Designing a minibinder for a Kineococcus enzyme related to lactoylglutathione lyase

The site on this Kineococcus enzyme, a relative of lactoylglutathione lyase, poses a problem of mixed chemistry. It spans a helix, loops and strands, where nonpolar side chains lie among charged groups and backbone atoms. A binder has to cover the greasy parts without cutting polar groups off from water and leaving them unpartnered. Every structure and every effect on binding described here comes from a prediction model, not from a laboratory measurement.

The target sequence is: MPRVNAVTFLVRTGDGPDAVAWYSRLLGRGPDVSPLADLHEWELVPGAWLQVATGAAGVTPSSFRVRFGVADLTAAITAARDLGVAVKDPEVLPGTVAWTDLSDPWGNPLGLFQELAGSS

The starting design, a helical minibinder of 92 residues, is: SEEEIEARARPYKDEFRPLREAYREIMRLRLYWEGLPDDPLAAEIIAALDAMLAEISRAGRRIVRRIAERFGLTSNQDRIELMRALARLAAE

Structure prediction before any mutation:
């Protein structure tokens, strides 16, 4: 196997006027590029892309979960709840990681996590 | 190759950069107004901002189409890679 040096994640969304707006509020910025009329992309970290394909009717949610690593999970949960996202209180493995899962309005599984002290 | 894609996009970075900057600023304003849903002007302002974002996005795709046509690139993947390269070059 050649070394993998990039990854993309595709989520499909319905017609809502603003799948772009929802992800922009969650991620705190608009897409880095919108290369097709119905495709909007964020480079989450170098070489890792979230692709949001808009306007798909009757979509099946993705079978995988994309989790976003953040520096301050408590602040991220508060910000998500302020946007109306149903977010559970975090699970914590002391000294290692804290996390919680959520879904976008189209049922795509997402998550938030924070590496804790003693982690890289 | 990624190197070929970047070389083909580079002459267009200065045409692309103002579109990228305008998109980012208008999106920031849209997020601000979404935080004020009780303001009676919010819906109207958001609609106007969305129209501007759509026009800016179309202009960016026109640049990519011109590059793609110049170099005989026909796939959606080529267009995706060209626009990613333009965004990276515009940020330099």
């Amino acid at each position: 196997m050649p070394r993998v040096n990039a990854v993309t994640f595709l989520v499909r969304t319905g017609d809502g006027p603003d799948a772009v707006a929802w992800y922009s509020r969650l991620l705190g910025r608009g897409p880095d590029v919108s290369p097709l009329a119905d495709l909007h992309e964020w480079e989450l970290v170098p070489g890792a892309w979230l692709q949001v394909a808009t306007g798909a009717a009757g979509v099946t949610p993705s079978s995988f979960r994309v989790r976003f690593g953040v520096a301050d999970l408590t602040a991220a949960i508060t910000a998500a709840r302020d946007l109306g996202v149903a977010v559970k209180d975090p699970e914590v493995l002391p000294g290692t990681v804290a996390w919680t899962d959520l879904s976008d309005p189209w049922g795509n599984p997402l998550g938030l996590f924070q590496e804790l002290a003693g982690s890289s | 190759s990624e190197e070929e894609i970047e070389a083909r996009a580079r002459p267009y970075k200065d045409e692309f950069r103002p579109l990228r900057e305008a998109y980012r600023e208008i999106m920031r304003l849209r997020l601000y107004w979404e935080g004020l849903p009780d303001d009676p002007l919010a819906a109207e302002i958001i609609a106007a901002l969305d129209a501007m974002l759509a026009e800016i996005s179309r202009a960016g795709r026109r640049i990519v189409r011109r590059i793609a046509e110049r170099f005989g690139l026909t796939s959606n993947q080529d267009r995706i890679e060209l626009m990613r390269a333009l965004a990276r070059l515009a940020a330099e």

Each variant is built from and compared with the reference, meaning the best design so far. All substitutions are in the binder.

Q: What does R61Q, in the binder's second helix, do?

A: It is predicted to weaken binding greatly. Arg61 lies against the target's loop of Pro35, Leu36 and Ala37, whereas with glutamine the model cannot place the binder with confidence. Glutamine is shorter and uncharged, so arginine's reach or charge may be what is missed.

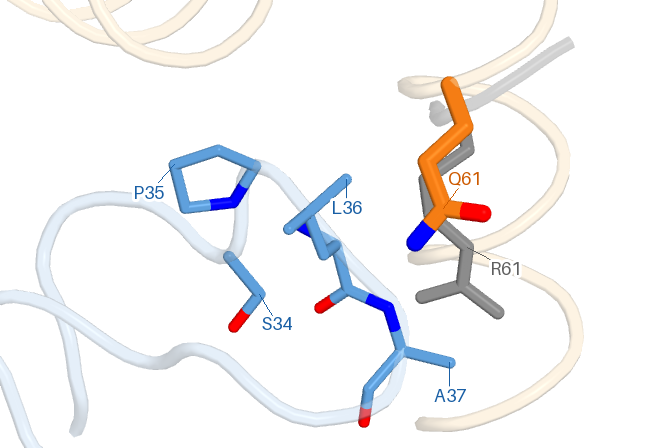
R61Q beside target Ser34, Pro35, Leu36 and Ala37, with the old side chain gray, the new one orange and target residues blue. Dashes in these pictures mark polar contacts in a single prediction; only those that persist from model to model count as bonds in the text.

Q: How does R61P fare?

A: This variant scores far below the reference, and its position on the target is uncertain. Proline also lacks the reach that lets Arg61 cover the loop. Having no backbone NH to donate a hydrogen bond, it may distort the helix as well.

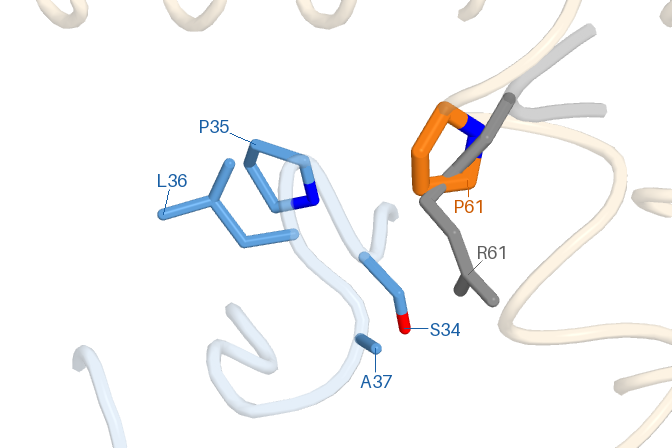
R61P with target Ser34, Pro35, Leu36 and Ala37.

Q: What follows from R84Q, in the third helix?

A: It is expected to reduce affinity sharply. Binder Arg84 forms a salt bridge with target Glu41 and rests against target Trp49, a natural pairing for a flat, positive group beside an acid and an aromatic ring. Neutral glutamine cannot form that bridge, and no reliable complex emerges.

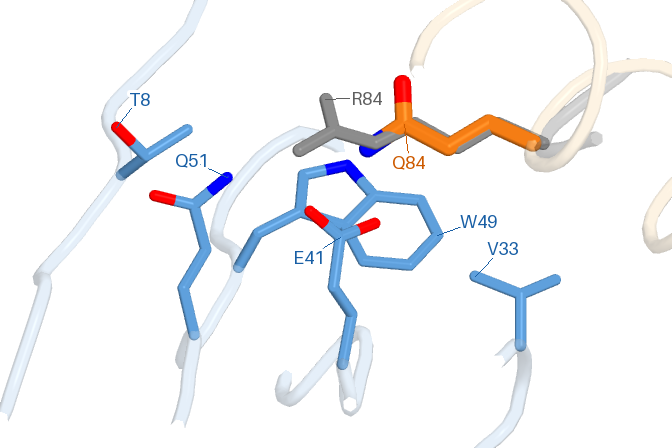
R84Q laid onto the earlier design's pose, with target Thr8, Val33, Glu41, Trp49 and Gln51.

Q: What about an aromatic ring there, with R84Y?

A: The substitution is computed to be highly unfavorable, and the binding arrangement is unresolved. Tyrosine could in principle stack against target Trp49, but it offers Glu41 no countercharge. Both replacements thus suggest that this position needs its positive charge.

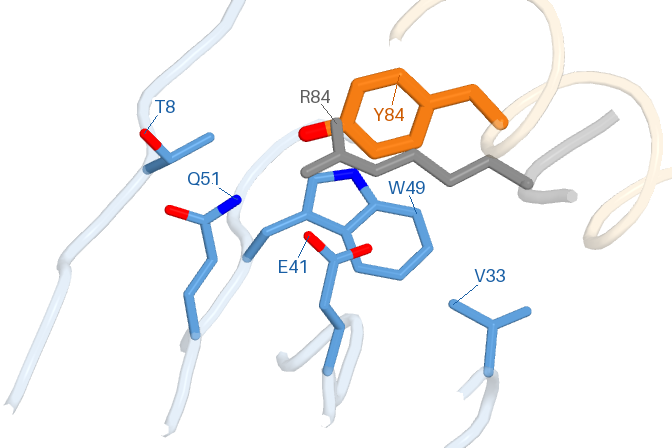
R84Y laid onto the earlier design's pose, with target Thr8, Val33, Glu41, Trp49 and Gln51.

Q: How does M83Y, one position earlier, compare?

A: By the model, this variant is much less likely to bind. Binder Met83 fits along target Val33, Ser34 and Pro35, while the tyrosine version has no dependable placement. A flexible methionine can probably follow this surface in a way that a broad, rigid ring cannot.

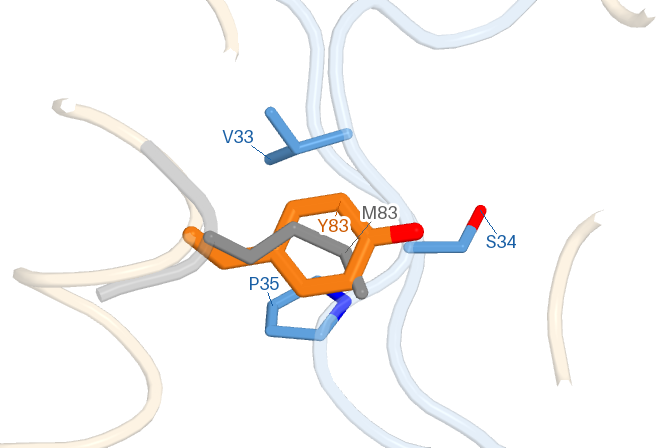
M83Y with target Val33, Ser34 and Pro35.

Q: What is the effect of N76Q, also in the third helix?

A: Predicted binding weakens greatly. Binder Asn76 touches target Leu36, and with glutamine the model loses confidence in the complex. The amide is retained and moved outward by one carbon, so spacing may matter, though the contact alone does not explain so large an effect.

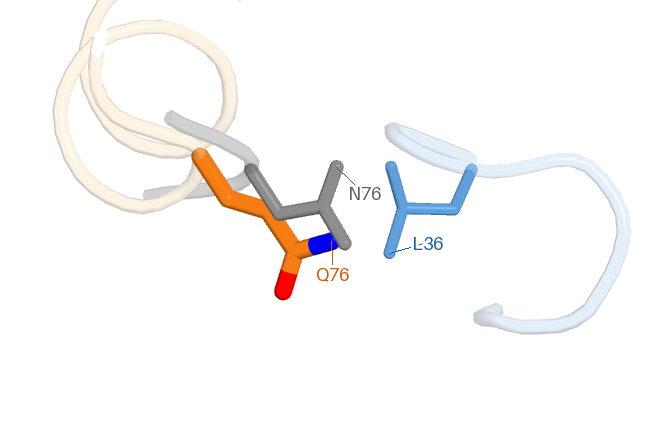
N76Q with target Leu36.

Q: In the first helix, what does L31E do?

A: A steep reduction in affinity is expected. Binder Leu31 leans on Ser24 and Arg25 of the target's helix. Glutamate might seem a good partner for that arginine, yet the variant has no trustworthy docking. Arginine also has a hydrocarbon stem, and nonpolar cover may suit this spot better than a charge that prefers water.

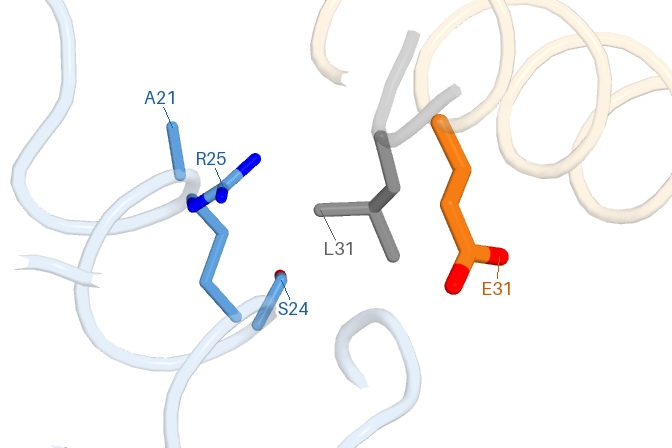
L31E laid onto the earlier design's pose, with target Ala21, Ser24 and Arg25.

Q: And the neighboring substitution, R30M?

A: It scores far below the reference. Binder Arg30 only grazes target Ala21, but exchanging it for a long, neutral side chain leaves the whole arrangement in doubt. So light a contact does not account for the loss.

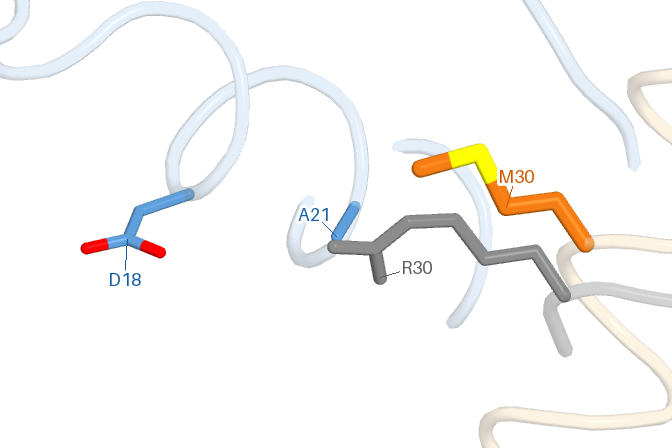
R30M with target Asp18 and Ala21.

Q: What comes of Y23L, earlier in the same helix?

A: The model makes binding much less likely. Binder Tyr23 sits against target Pro31, while leucine only brushes it. Aromatic faces pair well with proline rings, so part of the cost may be lost packing, although the tyrosine hydroxyl disappears too.

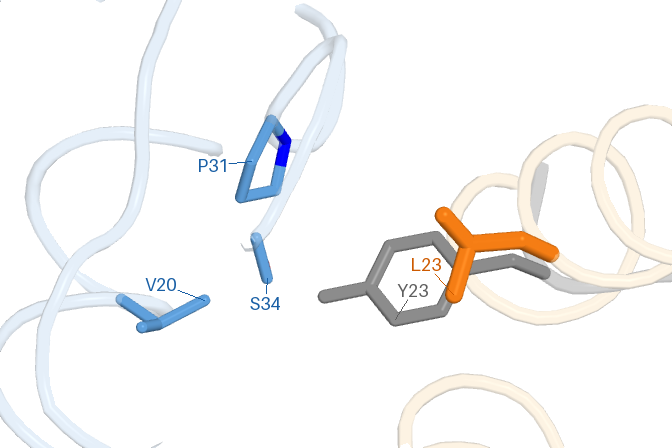
Y23L with target Val20, Pro31 and Ser34.

Q: How does E34S, further along that helix, turn out?

A: It is computed to be strongly unfavorable. Binder Glu34 lies alongside target Arg25 and forms a salt bridge with it. With serine, no binding mode is well supported, plausibly because this short, neutral side chain supplies neither the packing nor the charge.

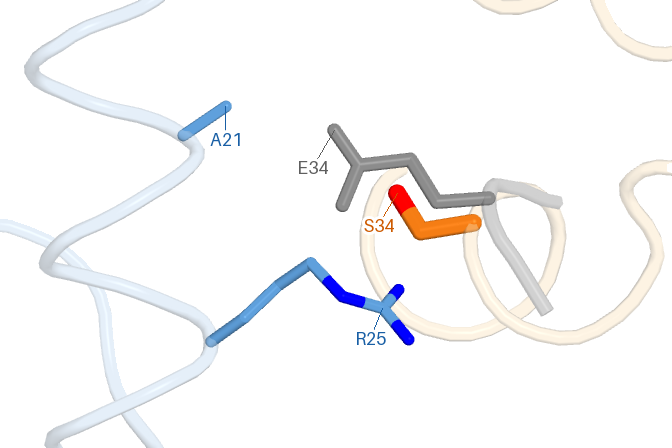
E34S laid onto the earlier design's pose, with target Ala21 and Arg25.

Q: What happens when R30G removes a side chain altogether?

A: This is predicted to weaken binding severely, and the model settles on no clear complex. The faint contact of Arg30 with target Ala21 again explains little. Glycine tends to loosen helices, which could add to the cost of losing arginine.

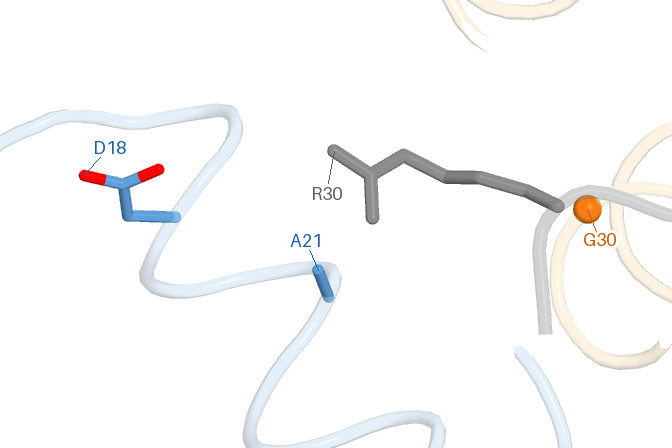
R30G with target Asp18 and Ala21.

Q: What does a small polar residue do there, in R30S?

A: It scores below the reference, though less drastically than methionine or glycine. Ser30 keeps no consistent contact with the target, and the salt bridge from binder Glu34 to target Arg25 is lost. All three replacements remove a positive charge, so Arg30 may act indirectly, through electrostatics or by positioning its neighbors.

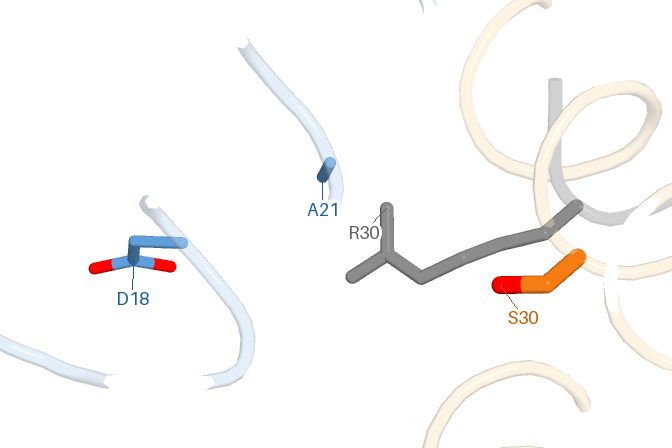
R30S with target Asp18 and Ala21.

Q: What is the result of Y23F?

A: Affinity is expected to drop sharply. Phenylalanine retains the ring that meets target Pro31, yet the binder can no longer be located reliably. Both leucine and phenylalanine lack tyrosine's hydroxyl, which suggests that the group matters, although the contacts reveal no partner for it.

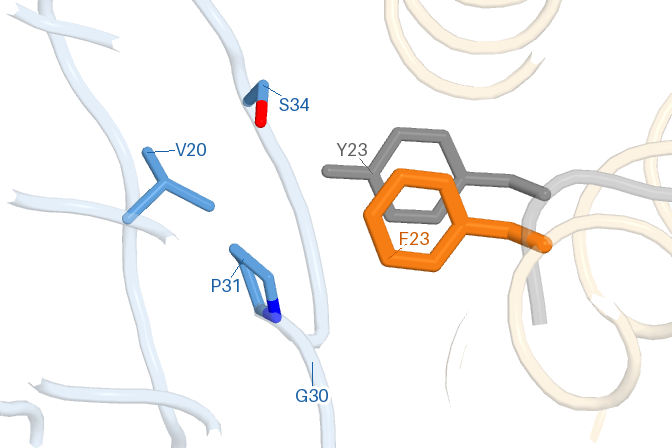
Y23F with target Val20, Gly30, Pro31 and Ser34.

Q: What does M27W, in the first helix, bring?

A: It is predicted to strengthen binding, and the variant becomes the reference. Binder Met27 meets only target Gly30, whereas Trp27 spreads across Val20, Ala21, Ser24, Gly30 and Pro31. Binder Leu31 also gains contact with target Arg29. Glycine and the small residues nearby presumably leave room for a broad ring to bridge the target's helix and loop.

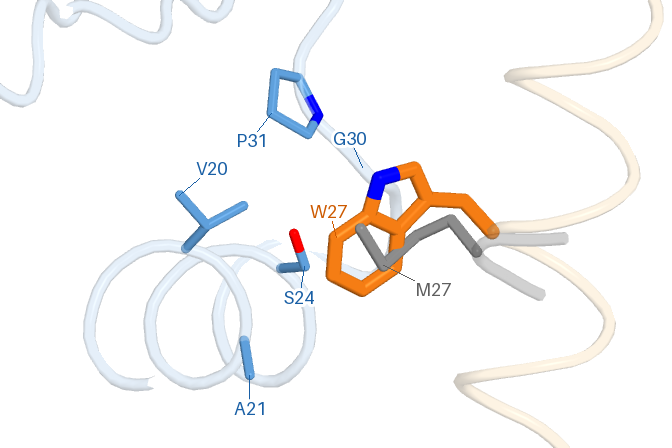
M27W with target Val20, Ala21, Ser24, Gly30 and Pro31.

Q: With Trp27 in place, how does R61Q fare?

A: It is computed to be unfavorable, though less severely than before. This time its contacts are visible: Gln61 hydrogen bonds to the backbone of target Ser34 and Leu36 and stays against Pro35 and Leu36, but gives up Ala37. The new hydrogen bonds apparently do not repay the loss of arginine's reach or charge. The reference keeps Arg61.

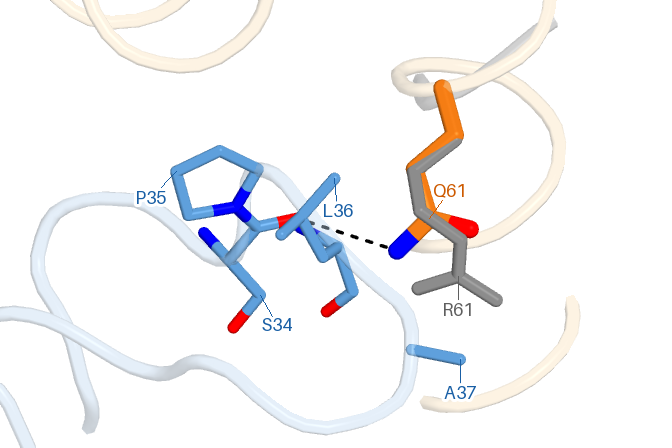
R61Q with target Ser34, Pro35, Leu36 and Ala37.

Q: What does A87L, in the third helix, do to this reference?

A: It is expected to enhance affinity and is carried forward with Trp27. Binder Ala87 hardly reaches target Val33, while Leu87 nestles against both Val33 and Trp49, probably filling a gap over these nonpolar strand residues. Elsewhere, binder Arg20 now meets target Asp32, forming a salt bridge and a hydrogen bond to its backbone. The gain may therefore combine local packing with better seating of the binder.

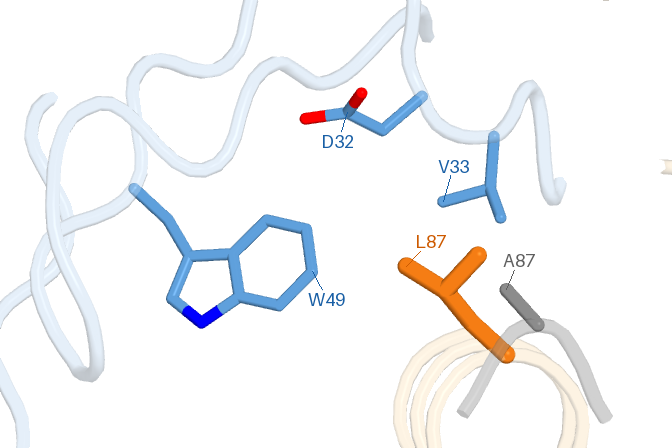
A87L with target Asp32, Val33 and Trp49.

Q: With Trp27 and Leu87 present, what is the effect of E34A?

A: The variant is far less likely to bind, by the model, and its placement is uncertain. In this reference, binder Glu34 still rests against target Arg25 but no longer shows the salt bridge. Like serine, alanine is short and neutral, so length, charge attraction or both could be what is missing.

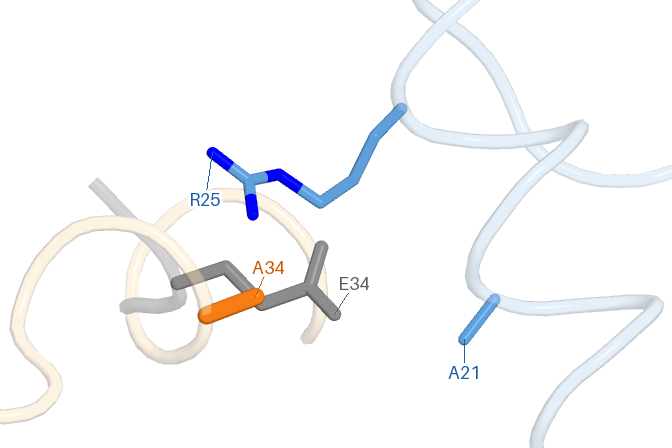
E34A with target Ala21 and Arg25.

The best design overall is M27W+A87L, which scores above the start and has a confidently predicted interface. Its sequence is: SEEEIEARARPYKDEFRPLREAYREIWRLRLYWEGLPDDPLAAEIIAALDAMLAEISRAGRRIVRRIAERFGLTSNQDRIELMRALLRLAAE

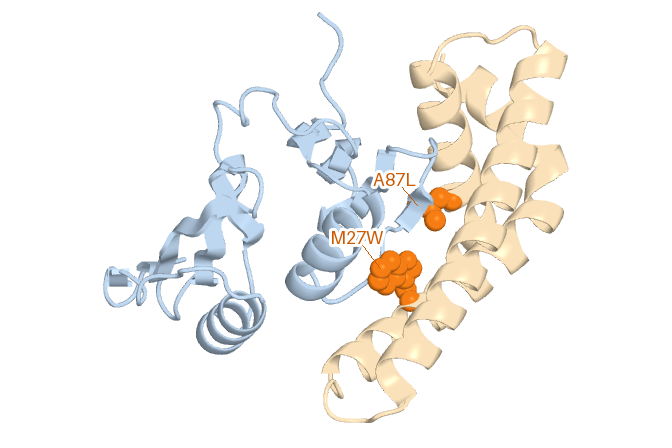
The whole final complex, with the target pale blue, the binder pale orange and the side chains changed by M27W+A87L as orange spheres.

On the binder's first helix, the predictions favor a broad aromatic, Trp27, over the target patch around Gly30, and Tyr23 with its hydroxyl beside target Pro31. They favor nonpolar Leu31 against target Ser24, Arg25 and Arg29, and long, acidic Glu34 beside target Arg25. Binder Arg30 is worth keeping despite its scant contact.

On the other helices, they favor long, positive Arg61 and compact Asn76 at the target loop around Leu36, with flexible Met83 along target Val33 to Pro35. Binder Arg84 supplies the positive charge for target Glu41, contacts Trp49 and, in the final design, hydrogen bonds to Thr8. Hydrophobic Leu87 covers target Val33 and Trp49. Binder Arg20, Arg79 and Ile80 also touch the target, but their preferences are untested.

The changes to avoid, by these predictions, are neutral replacements for binder Arg30, Glu34, Arg61 or Arg84, an acid at 31, loss of the hydroxyl at 23, a longer amide at 76 and tyrosine at 83. The model favors keeping those side chains and adding nonpolar bulk at 27 and 87, where the target appears to have room.